# Tuning a minibinder against a bacterial nucleotidyltransferase domain

The target is a bacterial polymerase beta nucleotidyltransferase domain-containing protein.

Target sequence: MNHGLSAATVATLHAVFARFPEIEKALLYGSRAKGNYKPGSDIDLTLIGQDLTRERLGRIMSALDDALLPYTVDLSIYALLANSELREHIDRVGRIFYERLK

Starting binder: SAEVRDFQRKFLEMLKRYYARNGGNAAKVIRKFGRQVAQVKREGEDELYSLNLPVLDAFKAFAAREALQ

The two are predicted to dock like this:
Amino acid sequence: MNHGLSAATVATLHAVFARFPEIEKALLYGSRAKGNYKPGSDIDLTLIGQDLTRERLGRIMSALDDALLPYTVDLSIYALLANSELREHIDRVGRIFYERLK
Amino acid sequence: SAEVRDFQRKFLEMLKRYYARNGGNAAKVIRKFGRQVAQVKREGEDELYSLNLPVLDAFKAFAAREALQ
């Protein structure tokens, strides 16, 4: 997958997600999943996991902020998305970015 | 551009929140974010570097003013 992110950036994101066992998967979507990103493009991620809540999302976002990555990260919970067009986009172009180890 | 200035403003605000959460430890913020900016430069990501270096510099200026209080 050519998302334009360095191995170090990917490793940092994976390390943050690994701290939250309720994250079963993270799907990358948007321009980085399609390959038409610009250097400053958002990192668009949606989380899959049956125990994820809005409260947990807030904690995950705080942990991402503390990593101080030089990108804007857009994070959501897939099961809680209300926008059908966004859900269809993710279903079409979404790619596994992170998957929890068993 | 307006998009660049908006990113830089939002990111500087985030650095200041991190600073406050870490007991006003400016050196910690500068080391941590400075490593990210240096990594971007080593990777040859010139646009990303140009976007983020001024944010680091603005935080250093903020921290210098805080030290005078």

All structures and binding outcomes here are computed predictions, not laboratory measurements.

## 1. L15F

Leu15, in the binder's first helix, rests against the target's Leu68. What happens when L15F puts an aromatic ring there?

Predicted binding is reduced, and the starting design remains the incumbent. The candidate has no reliably modelled position on the target, so crowding by the larger ring is only a possible explanation.

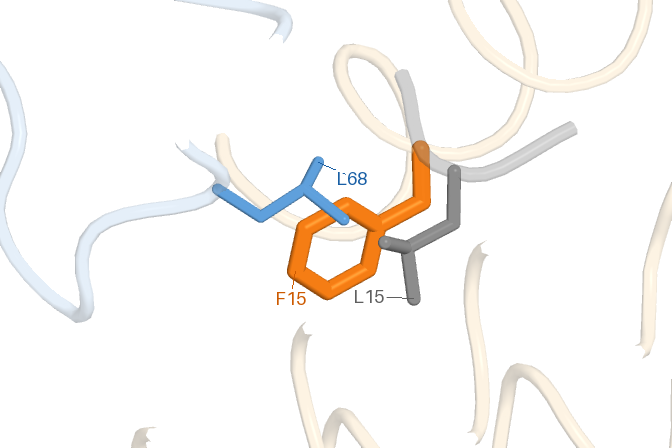
L15F beside the target's Leu68, with the old side chain in gray, the new one in orange and target residues in blue. The close-ups each come from a single predicted structure, whose polar contacts are dashed; some don't hold up in repeat predictions, and the text doesn't count them.

## 2. D6R

Asp6, also in the binder's first helix, makes no lasting contact with the target. Does reversing its charge with D6R matter?

The candidate is predicted to bind better and becomes the incumbent. Arg6 has no steady partner either, so direct contacts do not explain the gain. A positive charge may simply suit a target site with several aspartates.

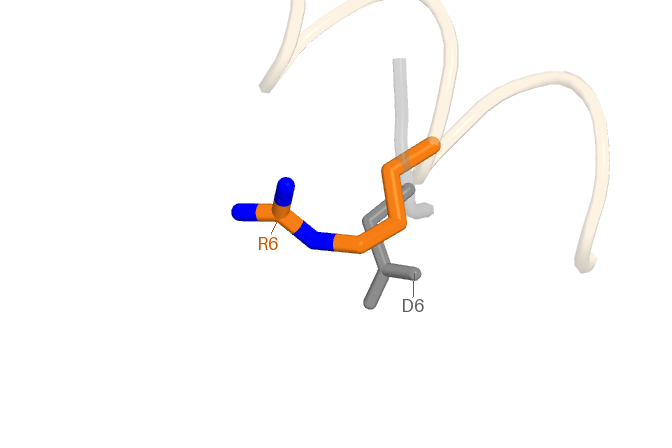
D6R, with no target residue near enough to be drawn.

## 3. Y18V

The binder's Tyr18, in helix 1, lies against the target's Asp66 and Leu68. How does the smaller side chain of Y18V fare?

Predicted binding is greatly improved, and the mutation is carried forward. Val18 meets the target's Asp65 and Leu68. Along the helix, the binder's Glu3 and Arg6 gain salt bridges to the target's Lys38 and Asp42, and binder Phe7 reaches target Gly40. Some contacts go, including the hydrogen bond from binder Lys10 to target Thr72. A compact side chain probably lets the whole helix settle differently.

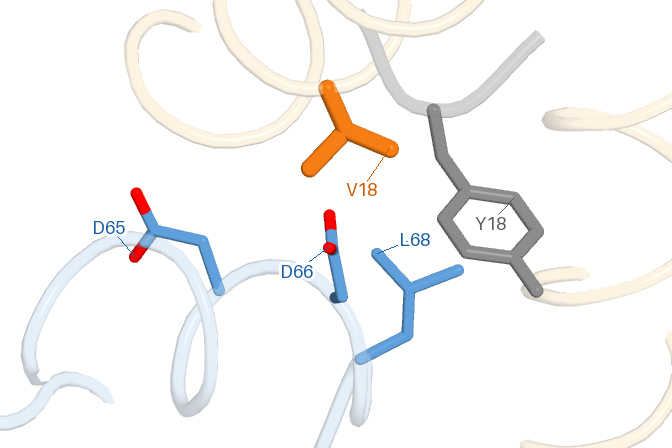
Y18V with the target's Asp65, Asp66 and Leu68.

## 4. F33N

Phe33, in the binder's second helix, only grazes the target's Leu68. Can F33N put a small polar residue in its place?

This candidate is predicted to bind far worse, and no dependable complex emerges. Despite its light contact, the ring may support the hydrophobic packing that holds the binder's helices in position.

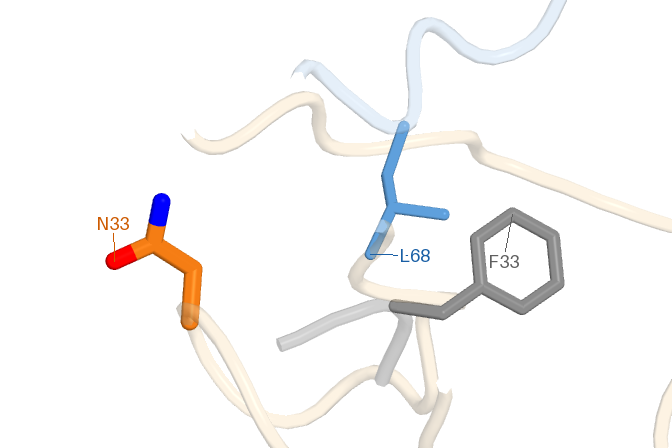
F33N laid onto the earlier design's pose, beside the target's Leu68.

## 5. M14Q

Met14, in the binder's first helix, nestles against the target's Asp65 and Leu68. What comes of M14Q, similar in size but polar?

Predicted binding is sharply reduced. Gln14 hydrogen-bonds to the backbone of target Asp65 but leaves Leu68, and the binder's Glu3 and Arg6 lose their salt bridges. The new bond apparently cannot replace hydrophobic contact with the leucine.

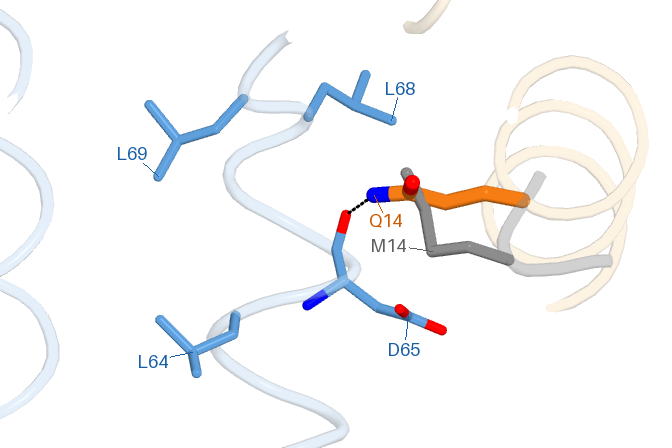
M14Q among the target's Leu64, Asp65, Leu68 and Leu69.

## 6. V18R

The incumbent's Val18 touches the target's Leu68 and acidic Asp65. Does V18R, with its positive charge, suit that spot?

The candidate is predicted to bind much worse and cannot be placed on the target with confidence. Since valine also outperforms tyrosine, the position seems to favor a compact, nonpolar side chain.

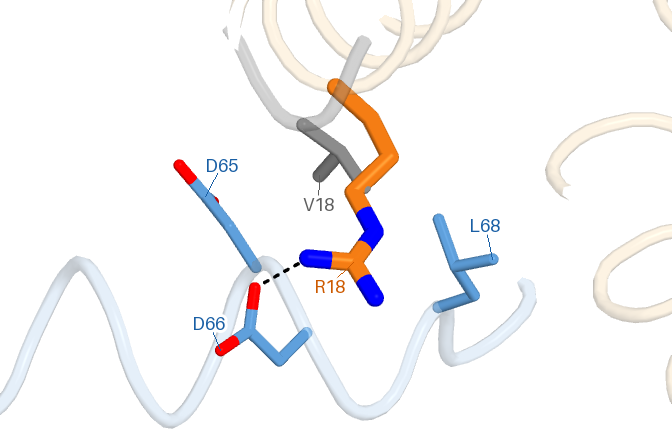
V18R with the target's Asp65, Asp66 and Leu68.

## 7. K10S

From the binder's first helix, Lys10 forms a salt bridge with the target's Asp42 and leans on its Thr72. What follows when K10S shortens it?

A large reduction in predicted binding follows. Ser10 has no steady target contact, and the salt bridges of the binder's Glu3 and Arg6 also disappear. Lysine's reach and charge likely help secure this end of the helix.

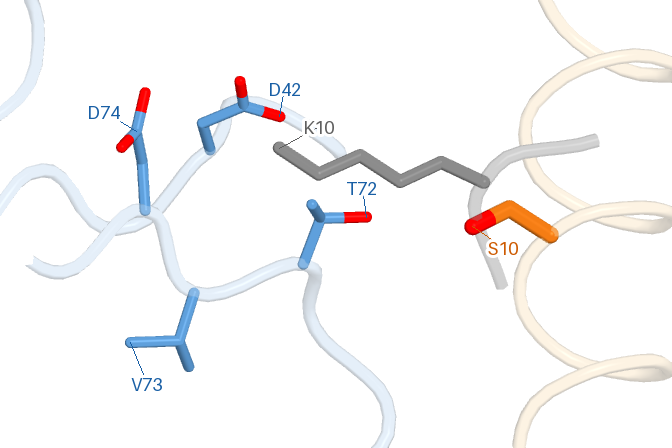
K10S with the target's Asp42, Thr72, Val73 and Asp74.

## 8. M14R

The binder's Met14 sits against both Asp65 and Leu68 of the target. Can M14R, a long chain with a charged tip, serve both neighbors?

Predicted binding is reduced, though less than with glutamine. Arg14 keeps both contacts and hydrogen-bonds to the target backbone at Leu68 and Leu69, but the binder's Glu3 and Arg6 lose their salt bridges. Its flexible stem may partly mimic methionine while its tip shifts the helix.

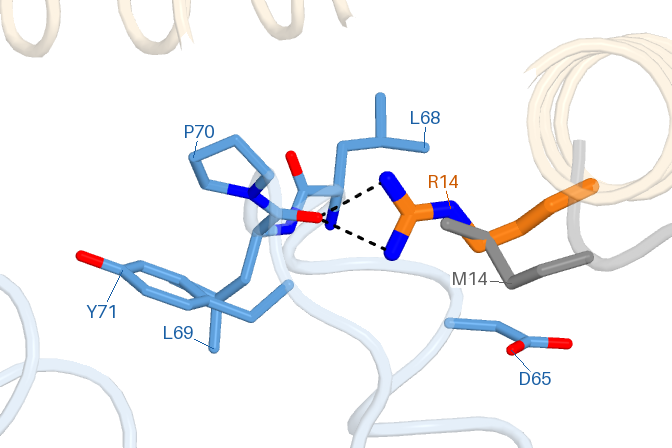
M14R with the target's Asp65 and Leu68 through Tyr71.

## 9. R35E

Arg35, in the binder's second helix, has no regular partner on the target. What does the charge reversal R35E do?

Predicted binding is essentially unchanged, and the incumbent keeps Arg35. Glu35 finds no partner either, which suggests that charge matters little at this position.

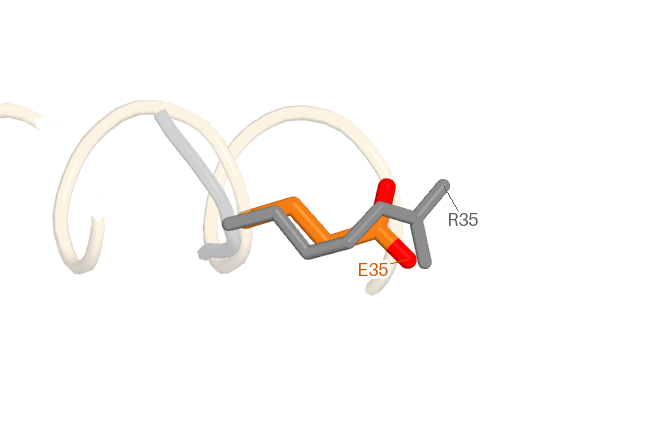
R35E, with no target residue close enough to show.

## 10. R6Y

The incumbent's Arg6 pairs with the target's Asp42. How does R6Y, trading charge for a ring, compare?

It is predicted to bind far worse. Tyr6 makes no lasting target contact, and the binder's Phe7 loses the target's Tyr71 and Thr72. Arginine outranks both aspartate and tyrosine here, pointing to a preference for positive charge near Asp42.

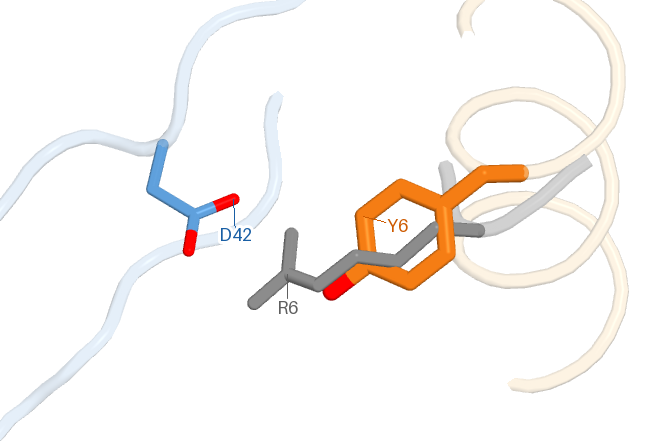
R6Y beside the target's Asp42.

## 11. R17H

Arg17, farther along the binder's first helix, forms a salt bridge with the target's Asp65. Does R17H make a difference?

The candidate is predicted to bind about as well as the incumbent, which stays. His17 has no steady target contact, so this bridge appears dispensable, perhaps because water competes well for the two charges.

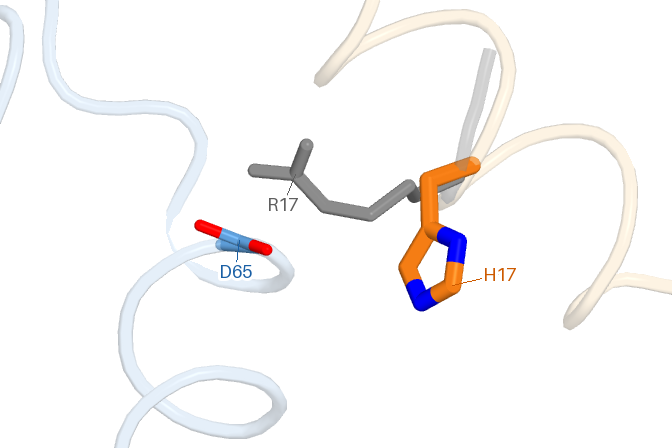
R17H beside the target's Asp65.

## 12. F33R

The binder's Phe33 just brushes the target's Leu68. What if F33R keeps the side chain large but makes it charged?

Predicted binding is greatly reduced, with no trustworthy arrangement of the two proteins. Taken with asparagine, this suggests that the position needs hydrophobic character or the ring's shape, and that size alone is insufficient.

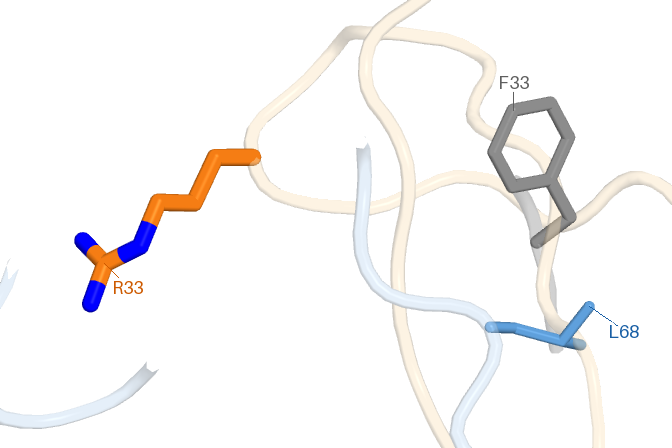
F33R superimposed on the earlier design's pose, near the target's Leu68.

## 13. M14W

Met14 offers a slim nonpolar chain from the binder to the target's Asp65 and Leu68. How does the broader surface of M14W do there?

This candidate is predicted to bind much worse, and its placement is too uncertain to read contacts from. The rigid double ring probably cannot fit where methionine bends into place.

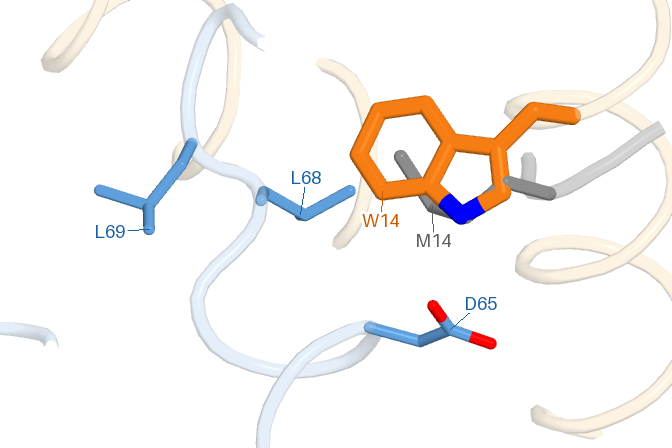
M14W with the target's Asp65, Leu68 and Leu69.

## 14. E3Q

Near the start of the binder's first helix, Glu3 pairs with the target's Lys38. What happens when E3Q keeps the shape and removes the charge?

Predicted binding is strongly reduced. Gln3 holds no steady contact, the binder's Arg6 parts from target Asp42, and binder Phe7 leaves target Tyr71 and Thr72. These neighboring interactions seem to depend on one another.

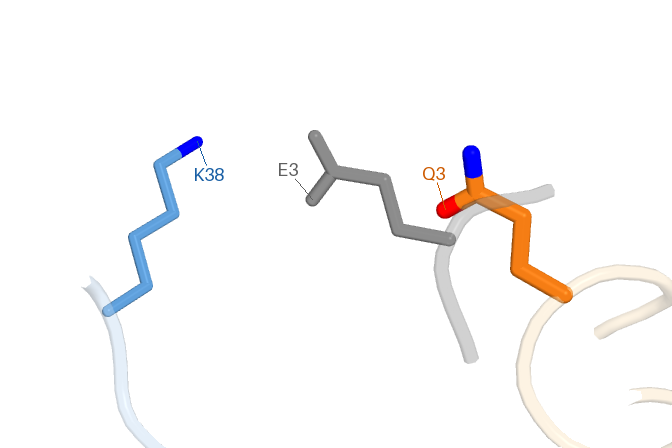
E3Q beside the target's Lys38.

## 15. R21K

Arg21, late in the binder's first helix, touches the target's Ser62 and forms a salt bridge with its Asp66. Can lysine do the same job in R21K?

Predicted binding stays about level, and the incumbent retains Arg21. Lys21 keeps the bridge and hydrogen-bonds to the side chain and backbone of Ser62, while binder Lys32 loses its bond to the backbone of target Asp66. Either positive residue seems adequate.

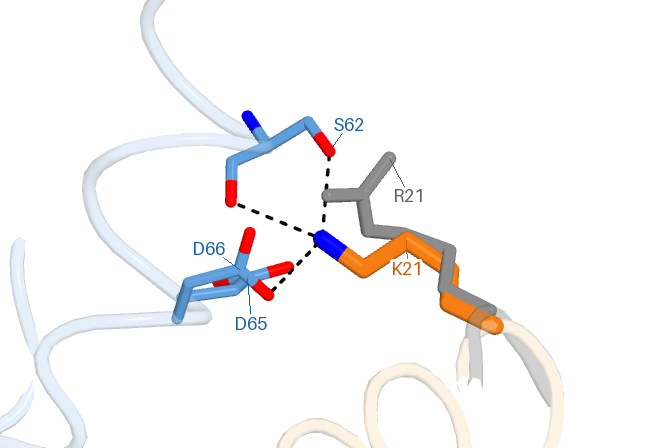
R21K with the target's Ser62, Asp65 and Asp66.

## 16. M14H

The incumbent still sets Met14 against the target's Asp65 and Leu68. Does the small polar ring of M14H fit this spot?

The candidate is predicted to bind far worse. His14 keeps Asp65 but loses Leu68, as glutamine does, and the binder's Arg6 loses its salt bridge. Together, the substitutions here suggest that methionine's advantage is being both flexible and nonpolar.

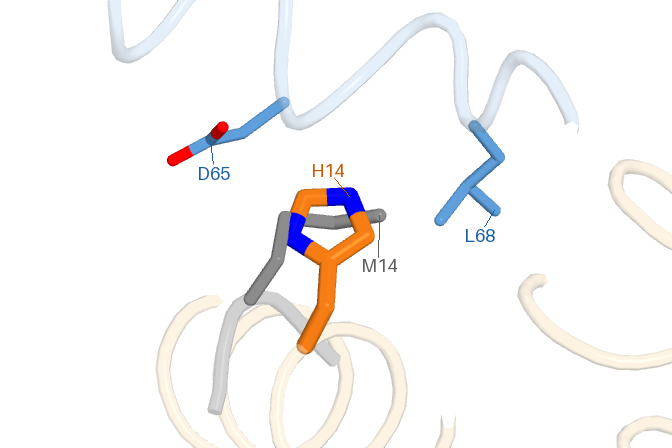
M14H with the target's Asp65 and Leu68.

## 17. F11Q

Phe11, in the binder's first helix, spreads across the target loop of Leu69, Pro70, Tyr71 and Thr72. What results when F11Q exchanges the ring for an amide?

Predicted binding is improved, making this candidate the incumbent. Gln11 still touches Thr72 and hydrogen-bonds to the backbone of Leu69. The binder's Gln36 gains contact with target Pro70 while giving up a bond to the backbone of target Leu68. Satisfying a polar backbone group may be worth more here than the ring's wider coverage.

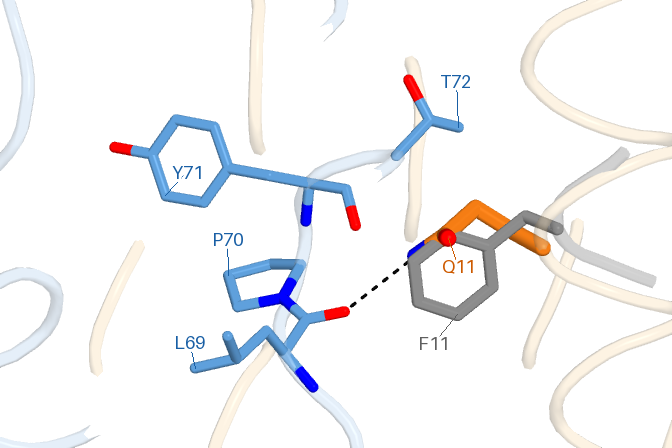
F11Q with the target's Leu69, Pro70, Tyr71 and Thr72.

## 18. V40Y

Val40, in the binder's second helix, sits against the target's Pro70. How does V40Y fare in presenting a ring to that proline?

Predicted binding is greatly reduced, so Val40 stays. Tyr40 still touches Pro70, but the binder's Gln36 no longer does. Aromatic rings often pair well with proline, yet here the added bulk may disturb the surrounding fit.

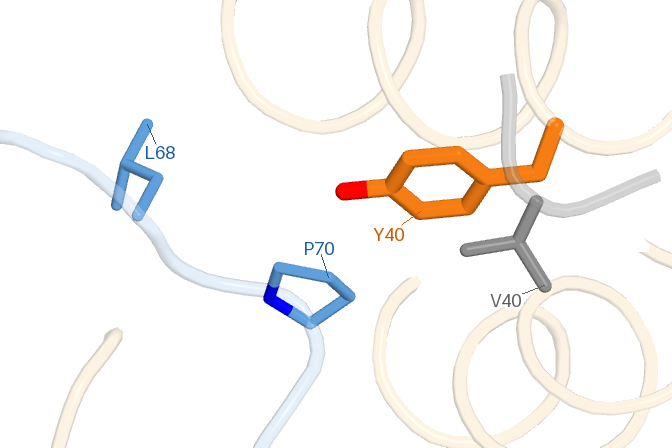
V40Y with the target's Leu68 and Pro70.

## What the predictions favor

The best design carries D6R, F11Q and Y18V and is predicted to bind far better than the start, with a confidently modelled interface.

Final binder: SAEVRRFQRKQLEMLKRVYARNGGNAAKVIRKFGRQVAQVKREGEDELYSLNLPVLDAFKAFAAREALQ

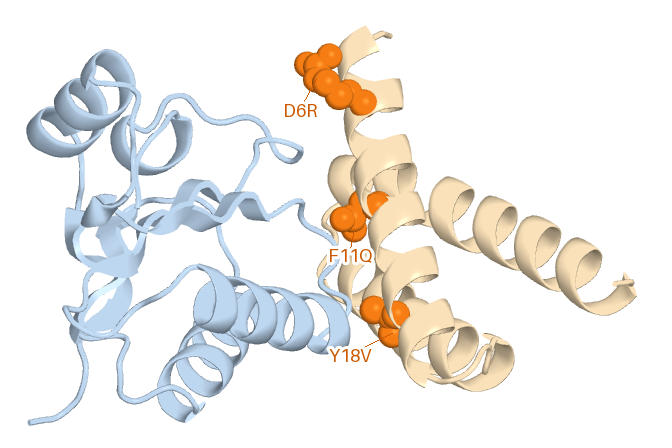
The final complex, with the target in pale blue, the binder in pale orange and the side chains changed by D6R, F11Q and Y18V as orange spheres.

The predictions favor a closely fitted, nonpolar surface around the target's Leu68, supplied by the binder's flexible Met14, compact Val18 and aromatic Phe33. Along the adjoining target loop, they favor binder Gln11 for its backbone hydrogen bond and the small binder Val40 against target Pro70. The binder's Phe7, Lys32, Gln36, Glu47, Leu48 and Asn52 also contact the target, although no candidate tests them.

Charge appears most important early in the binder's first helix, with acidic Glu3 facing the target's Lys38 and basic Lys10 facing its Asp42. Arginine is also favored at binder position 6, though its salt bridge is not among the final model's steady contacts. Binder positions 17, 21 and 35 tolerate the substitutions tried.

The predictions argue against removing those early charges, placing polar or charged residues at binder positions 14, 18 and 33, or introducing bulky rings at 14, 15, 18 and 40.